# Fitting a nanobody to a TfoX N-terminal domain

This site on a TfoX N-terminal domain-containing protein poses a mixed chemical problem. Aromatic and methionine side chains call for nonpolar cover, but they lie among lysines, arginines and backbone groups that need water or polar partners. A binder has to bury the former without stranding the latter.

Target: MAPAVYNPGHKAVLDDLLLALPGVEPGKMFGYPAYYVKGKLFACVYENGVGIKVPAAMAAKRAGQPGITWFVPLGRRQMKEWIRIDRDTSEEYRNDKEIFSAAIAYVSTLAK

Starting nanobody: QVQLVESGGGSVQAGGSLRLSCAASGYTLSDAAVGWFRQAPGKEREGVAALVDDLGWTYYADSVKGRFTVSLDNAKNTVYLQMNSLKPEDTALYYCAATAPGSDNSGPFADYDYWGQGTQVTVSA

The two are predicted to dock like this:
């Protein structure tokens, strides 16, 4: 099996941005950096982008905006609640705070 | 307390099909990594298929790719392994496994926390 490929710069920025938030814990899923709140996965660093779980209505609104597409990693199945955000530089993810906040709020309602 | 209970094993002739089930209690499988493993007599346990259903992520060992399909029924909290075109070398004790809540794994077949008891699959020539 090939190792997980991800952008370490993106991971560094997301670590700085997300781990300062209450209840956010880091980890890995299939070797990709992952972020959890209350044990629920809400974001991961994947290849040169970032996957984020948001309510399906928000995902549908955001998909197609600049740098935002549906997140379809390893498999071919499109997930209604997962988007992929690509930015030219790692620091630009700091401009996506509202999306990350929405993801955290959403998955926090799914606890248990 | 988390329990994983496999079922669906049995004997089948080469070329046949079987579907294994792994029902989970005390734990929601959809956002966990879930894996199927197998161990033949005298061999080390090996990964077969893995799934993170919430992400739509699947991964298959090369030896089963194209023949086996892993899936999850969220309503039943049950993961399946559909095994088609079975070969004698698929004969093994099959286990399902899952990562703990908020836990992680370094690869599709590494660092699993919960394990079932296994179900035997025997494929005759």
């Amino acid at each position: 099996m090939a190792p997980a490929v991800y952008n370490p710069g993106h991971k560094a920025v997301l670590d700085d941005l997300l781990l300062a938030l209450p209840g956010v814990e880091p980890g890995k899923m299939f070797g990709y950096p992952a972020y959890y709140v209350k044990g629920k996965l809400f974001a991961c660093v994947y290849e040169n982008g970032v996957g984020i779980k948001v309510p399906a209505a928000m995902a549908a609104k955001r998909a197609g905006q600049p740098g935002i597409t549906w997140f379809v990693p390893l498999g071919r199945r499109q997930m209604k609640e997962w988007i992929r955000i690509d930015r030219d530089t790692s620091e630009e993810y700091r401009n996506d705070k509202e999306i990350f906040s929405a993801a955290i709020a959403y998955v926090s309602t799914l606890a248990k | 307390q988390v329990q994983l209970v496999e079922s669906g094993g049995g004997s089948v002739q080469a070329g046949g099909s079987l579907r294994l089930s792994c029902a989970a209690s005390g734990y929601t499988l959809s956002d966990a990594a879930v894996g199927w493993f197998r161990q033949a007599p005298g061999k080390e346990r090996e990964g077969v298929a893995a799934l993170v259903d919430d992400l739509g992520w699947t991964y298959y060992a090369d030896s089963v790719k194209g023949r086996f399909t892993v899936s999850l029924d969220n309503a039943k909290n049950t993961v399946y392994l559909q095994m088609n075109s079975l070969k004698p070398e698929d004969t093994a004790l099959y286990y399902c496994a899952a990562t703990a809540p908020g836990s992680d794994n370094s690869g599709p077949f590494a660092d699993y926390d919960y394990w079932g008891q296994g179900t035997q699959v025997t494929v005759s020539a």

Numbering runs sequentially along each chain and follows no antibody scheme. All structures and binding changes here are computed predictions, with no measurement to confirm them.

In the starting model, the nanobody's CDR2 covers the target's M29, F30 and nearby nonpolar residues, while CDR3 hydrogen-bonds to the target backbone around K28. Binder aspartates form salt bridges with the target's K40, K53 and R77. Each step modifies the current lead, the best design so far, and is compared with it.

## Step 1: D54->Q and W57->Y

Making D54->Q and W57->Y together in CDR2 is predicted to impair binding severely. D54 pairs with the target's K53, and W57 spreads over its M29, F30, Y32, F71, P73 and L74. The variant has no reliable docking, perhaps because it gives up both a charge and some ring area.

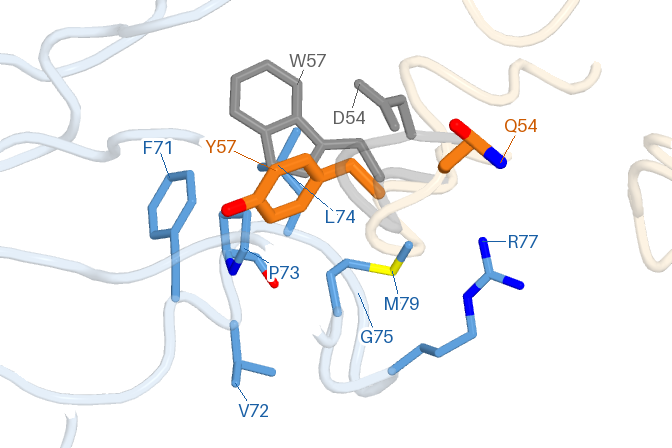
W57->Y and D54->Q overlaid on the earlier pose near the target's F71, P73 and L74, with old side chains gray, new ones orange and target residues blue. Here and below, any dashes link polar atoms that lie close in one sampled model; the discussion ignores those that don't recur across predictions.

## Step 2: L55->V and W57->Y

With L55->V and W57->Y, the design comes out far behind in the prediction. The nanobody settles differently: V55 lacks the leucine's packing against the target's L41 and W82, and Y57 leaves the nonpolar patch to hydrogen-bond and pack with R76. The smaller side chains may fill the original site too poorly.

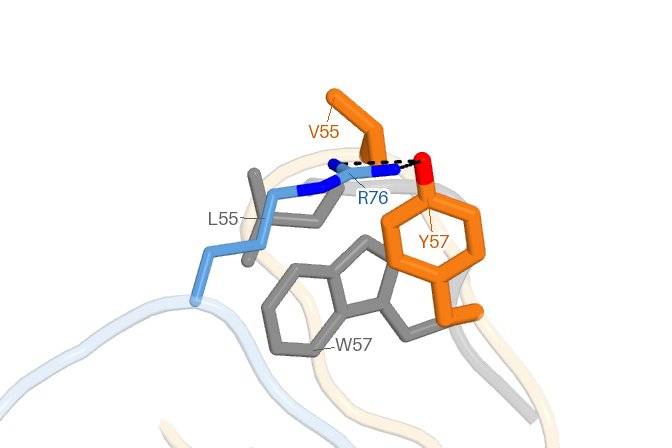
W57->Y and L55->V with the target's R76, the old binder superposed on the new pose.

## Step 3: Y112->R

Y112->R, in CDR3, is expected to hurt badly. The tyrosine only grazes the target's F30, so its contacts do not explain why the variant fails to dock convincingly. It might support the shape of the loop.

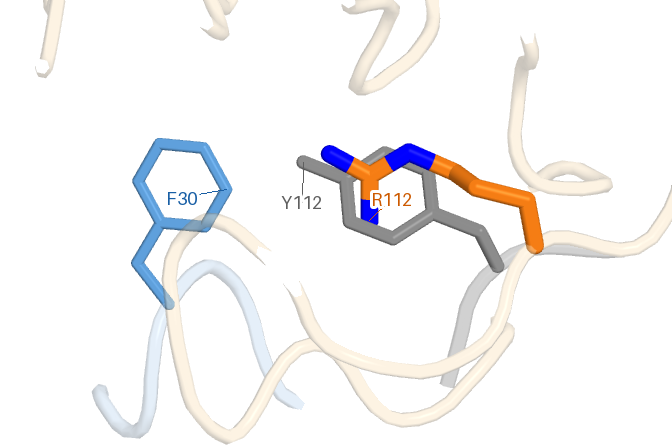
Y112->R beside the target's F30.

## Step 4: A33->F

The CDR1 substitution A33->F is predicted to diminish binding sharply. Alanine's methyl group sits against the target's F30, and no dependable pose emerges with phenylalanine. There is probably no room for another ring.

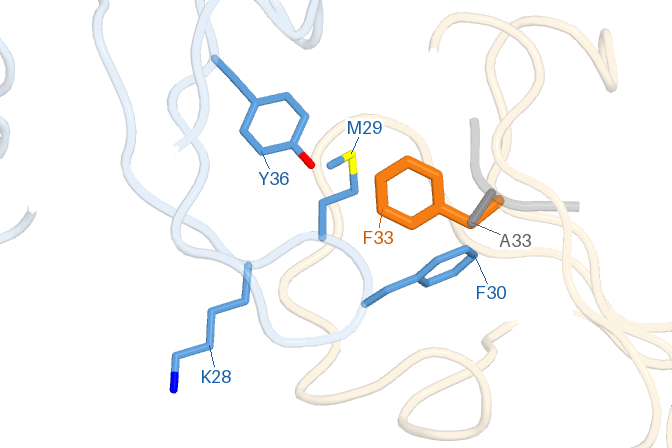
A33->F with the target's K28, M29, F30 and Y36.

## Step 5: W57->F and G102->S

W57->F with G102->S comes out behind in the prediction. F57 keeps much of the tryptophan's footprint and reaches the target's Y46, but loses M29 and F71. In CDR3, S102 packs against the target's Y36, which glycine only brushes. The smaller ring is a plausible cause, though the pair cannot be separated here.

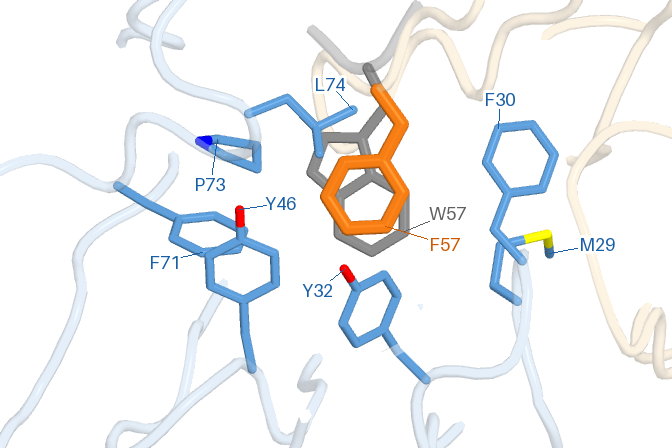
W57->F among the target's M29, F30, Y32, Y46, F71, P73 and L74.

## Step 6: G107->Y and P108->W

Introducing G107->Y and P108->W is expected to reduce affinity greatly. Glycine lies lightly against the target's M1, F30 and G31, and proline rests on M1 and F30. The variant cannot be placed with confidence, suggesting that large rings crowd this stretch of CDR3 or change its shape.

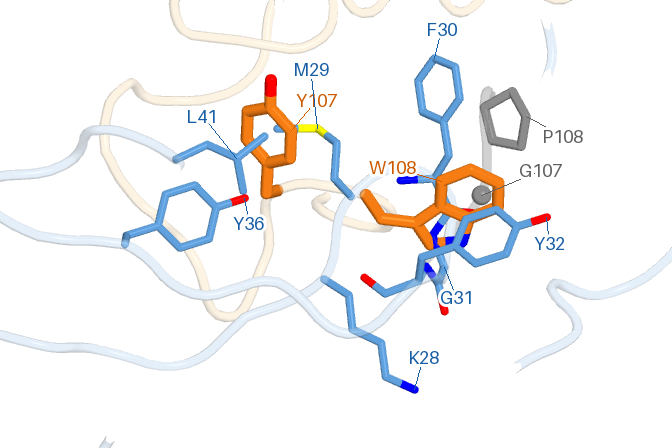
P108->W and G107->Y overlaid on the earlier pose near the target's M1, F30 and G31.

## Step 7: D104->N

D104->N is predicted to improve binding and becomes the current lead. Like aspartate, asparagine hydrogen-bonds to the backbone of the target's K28, and it adds a bond between the two main chains there. The binder's S103 also pairs with that backbone and packs against the target's M29, while N105 loses its main-chain bond to the target's F30. A neutral amide may be cheaper to bury here than a carboxylate.

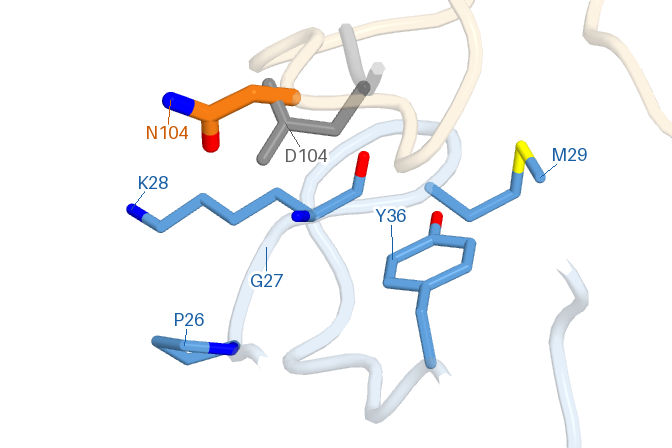
D104->N alongside the target's G27, K28 and M29.

## Step 8: D54->N and G107->P

Combining D54->N with G107->P is expected to hurt considerably, and the model finds no trustworthy pose. Asparagine cannot form the salt bridge to the target's K53, and proline restricts a flexible position near its F30 and G31. Either could be responsible.

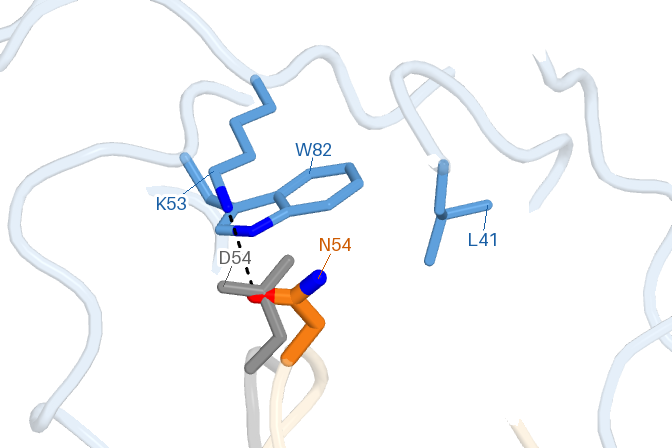
D54->N with the target's L41, K53 and W82.

## Step 9: N105->V and P108->A

The pair N105->V and P108->A is predicted to diminish binding heavily. N105 hydrogen-bonds to the target backbone at K28, F30 and G31, and P108 covers the target's M1 and F30. Valine has no polar side chain and alanine lacks proline's rigidity, which may explain why no clear docking survives.

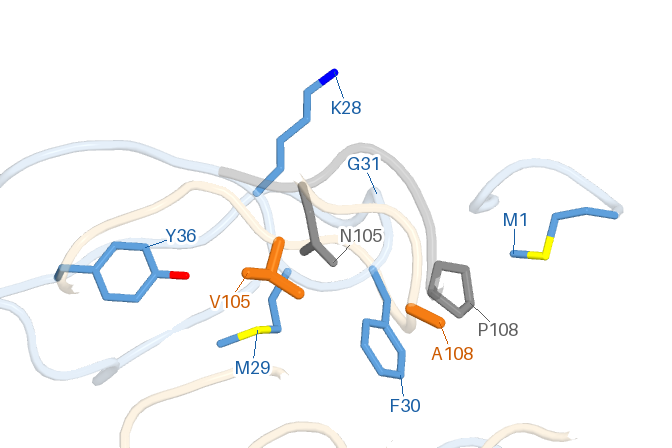
N105->V and P108->A overlaid on the earlier pose near the target's M1, K28, F30 and G31.

## Step 10: D31->M and L55->M

With D31->M and L55->M, the design comes out ahead in the prediction, and both are carried forward. In CDR1, M31 gives up the salt bridge to the target's K40 but packs against K40 and K53, presumably along their hydrocarbon stems. M55 keeps the leucine's contacts with the target's L41, F71 and W82.

Nearby, D54 gains a hydrogen bond to the target's W82 and Y59 reaches its F30 and L74, while W57 slips off M29. Flexible methionines may let the interface settle better, though neither can claim the gain alone.

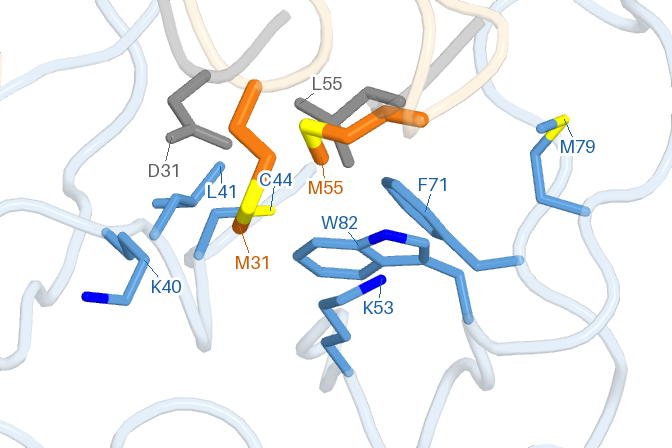
L55->M and D31->M with the target's K40, L41, K53, F71 and W82.

## Step 11: W57->N

On its own, W57->N is expected to reduce affinity drastically. In the current lead the indole covers the target's F30, Y32, Y46, P73 and L74, and without it the placement becomes uncertain. A small polar amide seems unable to replace that broad nonpolar face.

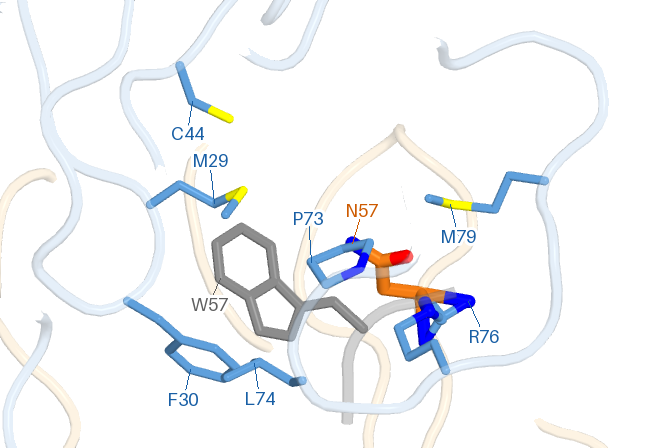
W57->N near the target's M29, F30, P73 and L74.

## Step 12: G102->S and S103->T

G102->S with S103->T is predicted to boost binding, giving a new current lead. S102 keeps glycine's main-chain bond to the target's G39, adds a hydrogen bond to E25 and packs against Y36. T103 bonds through its backbone to the target's K28 and Y36 and rests on M29, where serine makes only light contact in this comparison. The binder's P101 also meets the target's G39.

Since G102->S appears in step 5 too, the loss there more likely reflects W57->F, although the backgrounds differ.

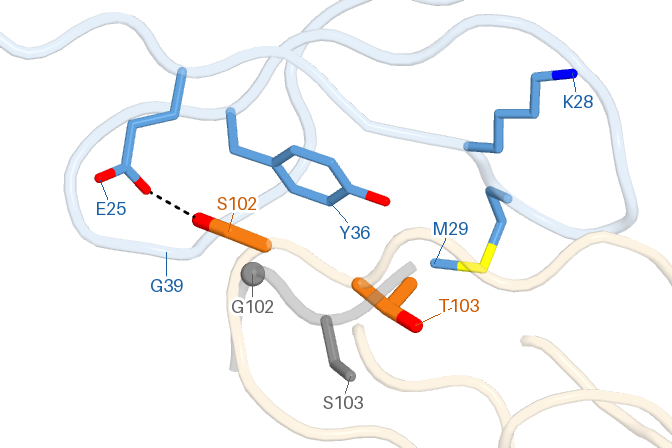
S103->T and G102->S with the target's E25, K28, M29, Y36 and G39.

## Step 13: D54->L and S106->L

D54->L together with S106->L comes out far behind in the prediction, with no credible pose. Leucine relieves the aspartate's closeness to the target's like-charged E81, but forfeits the salt bridge to K53 and the side-chain hydrogen bond to W82. S106 only skims the target's F30 and G31, so added bulk there may also contribute.

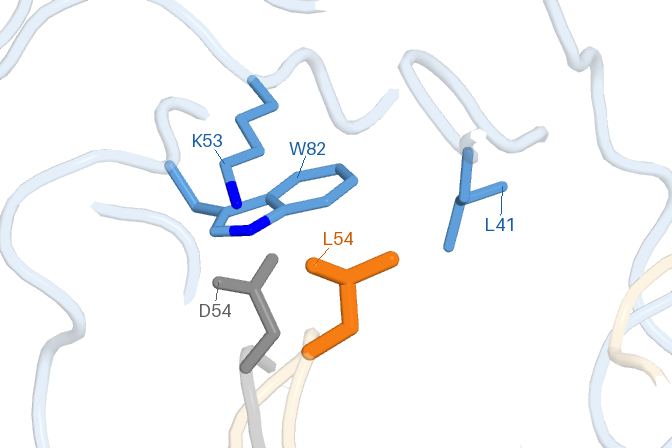
D54->L beside the target's L41, K53 and W82.

## Step 14: S102->E and S106->A

The substitutions S102->E and S106->A are predicted to impair binding strongly. E102 still lies against the target's E25, Y36 and G39, but without serine's hydrogen bonds to E25 and G39. A106 stays peripheral, while Y59 loses the target's F30 and L74. Placing a carboxylate beside E25 is a likely cost.

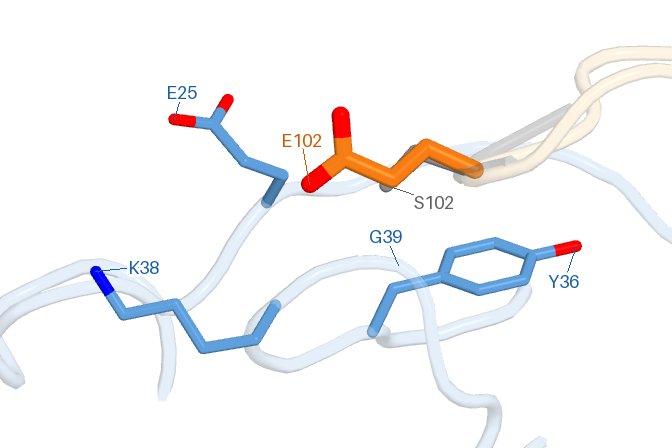
S102->E with the target's E25, Y36 and G39.

## Step 15: V52->N and T103->S

V52->N with T103->S is expected to enhance affinity, and the current lead adopts both. In CDR2, N52 packs against the target's M29 and F30 just as valine does. The restored S103 keeps its backbone bonds to the target's K28 and Y36 and shifts its packing from M29 to Y36, while P101 leaves the target's G39. These modest changes do not clearly explain the gain.

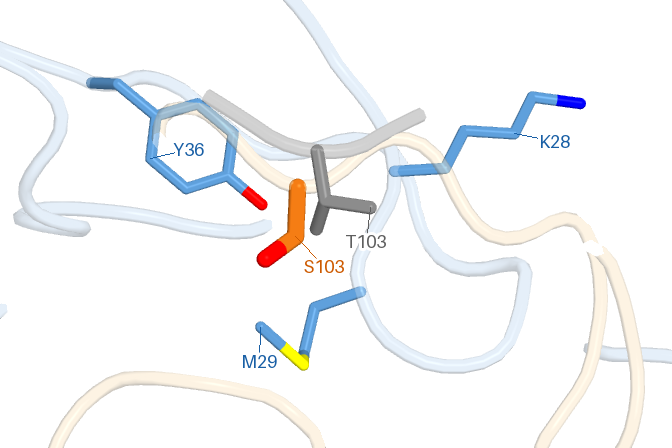
T103->S with the target's K28, M29 and Y36.

## Step 16: Y59->Q and Y112->S

Making Y59->Q and Y112->S is expected to hurt a great deal. Q59 keeps the target's M1 and F30 but loses L74, and S112 has no consistent partner. Elsewhere, M31 and D54 lose packing against the target's K53, and S102 loses its bond to E25. Removing the rings may loosen the whole fit.

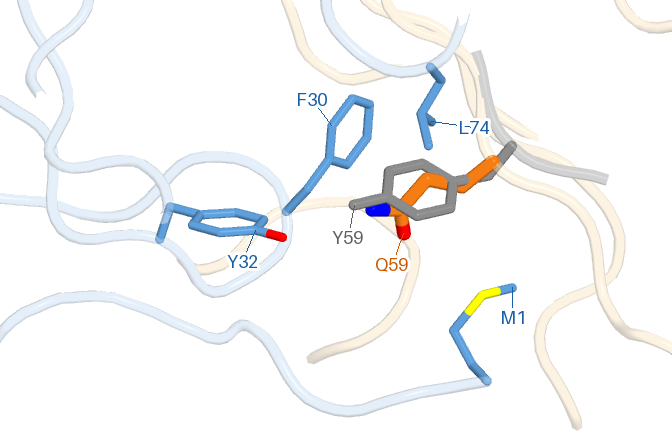
Y59->Q near the target's M1, F30, Y32 and L74.

## Step 17: A32->L and S102->D

A32->L with S102->D is predicted to diminish binding substantially. In CDR1, leucine makes only glancing contact with the target's M29, as alanine does. D102 lacks the hydrogen bonds to the target's E25 and G39, and N104 loses its main-chain bond to K28. As with glutamate, repulsion from E25 is a reasonable inference, though neither acid is tested alone.

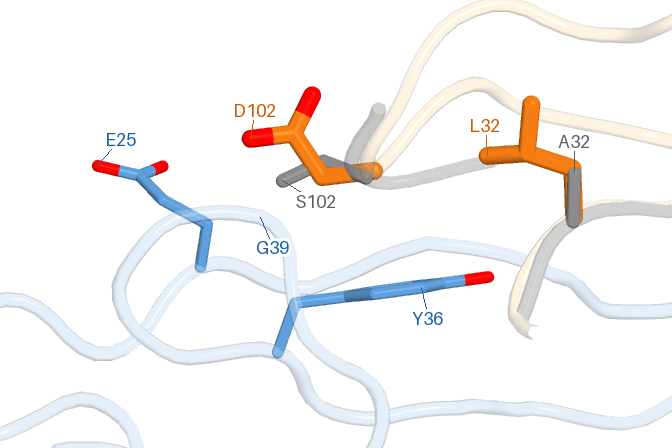
S102->D and A32->L, shown with the target's E25, Y36 and G39.

## Step 18: M55->R

M55->R comes out far behind in the prediction, without a convincing pose. Methionine nestles against the target's L41, F71 and W82. Arginine would bring a positive charge into that nonpolar pocket, where it is probably hard to accommodate.

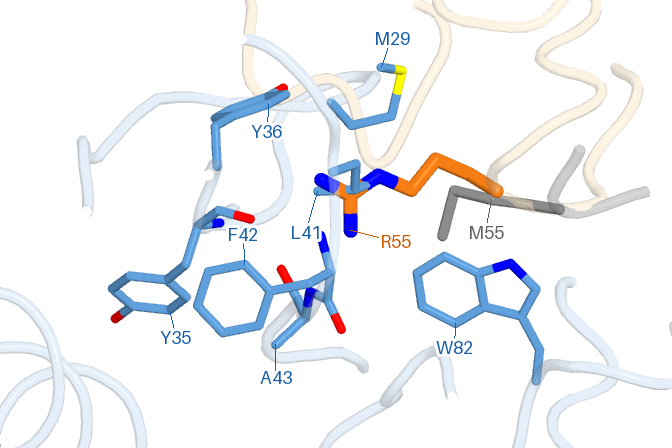
M55->R overlaid on the earlier pose near the target's M29, L41 and W82.

## The resulting design

The best design is the lead from step 15, carrying D31->M, V52->N, L55->M, G102->S and D104->N. It comes out far ahead of the starting nanobody in the prediction, with a confidently modelled interface.

Final nanobody: QVQLVESGGGSVQAGGSLRLSCAASGYTLSMAAVGWFRQAPGKEREGVAALNDDMGWTYYADSVKGRFTVSLDNAKNTVYLQMNSLKPEDTALYYCAATAPSSNNSGPFADYDYWGQGTQVTVSA

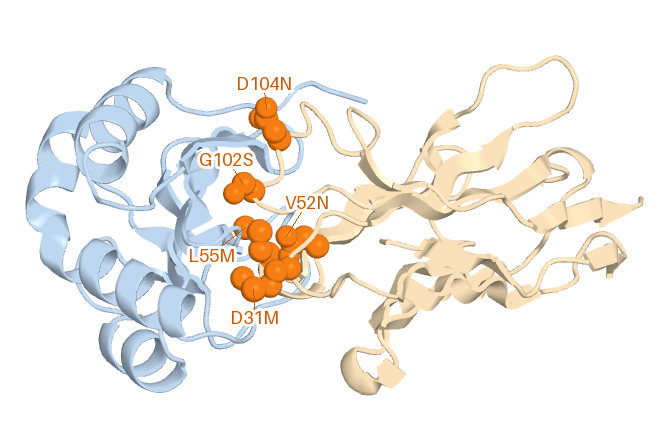
The whole final complex, with the target pale blue, the binder pale orange and the side chains that differ from the start as orange spheres.

## What this target wants from a binder

The predictions favor close cover of the target's F30 and its nonpolar neighbors. Binder position 57 does best as tryptophan, with Y59 and P108 alongside and a small alanine at 33. Position 55 suits a flexible nonpolar side chain such as methionine against the target's L41, F71 and W82.

Along CDR3, they favor compact, neutral polar residues: S102 beside the target's E25, and S103, N104 and N105 pairing with its backbone around K28. Among the binder's charges, D54 opposite the target's K53 looks worth keeping, although every replacement comes with a second substitution. The salt bridge to the target's K40 appears dispensable, with methionine serving at binder position 31.

The models argue against shrinking W57, adding bulk at 33 or across 106 to 108, placing an acid at 102 or arginine at 55, and replacing Y112 despite its light contact. The evidence is firmest at 33, 55, 57, 104 and 112, where single substitutions isolate the predicted effect.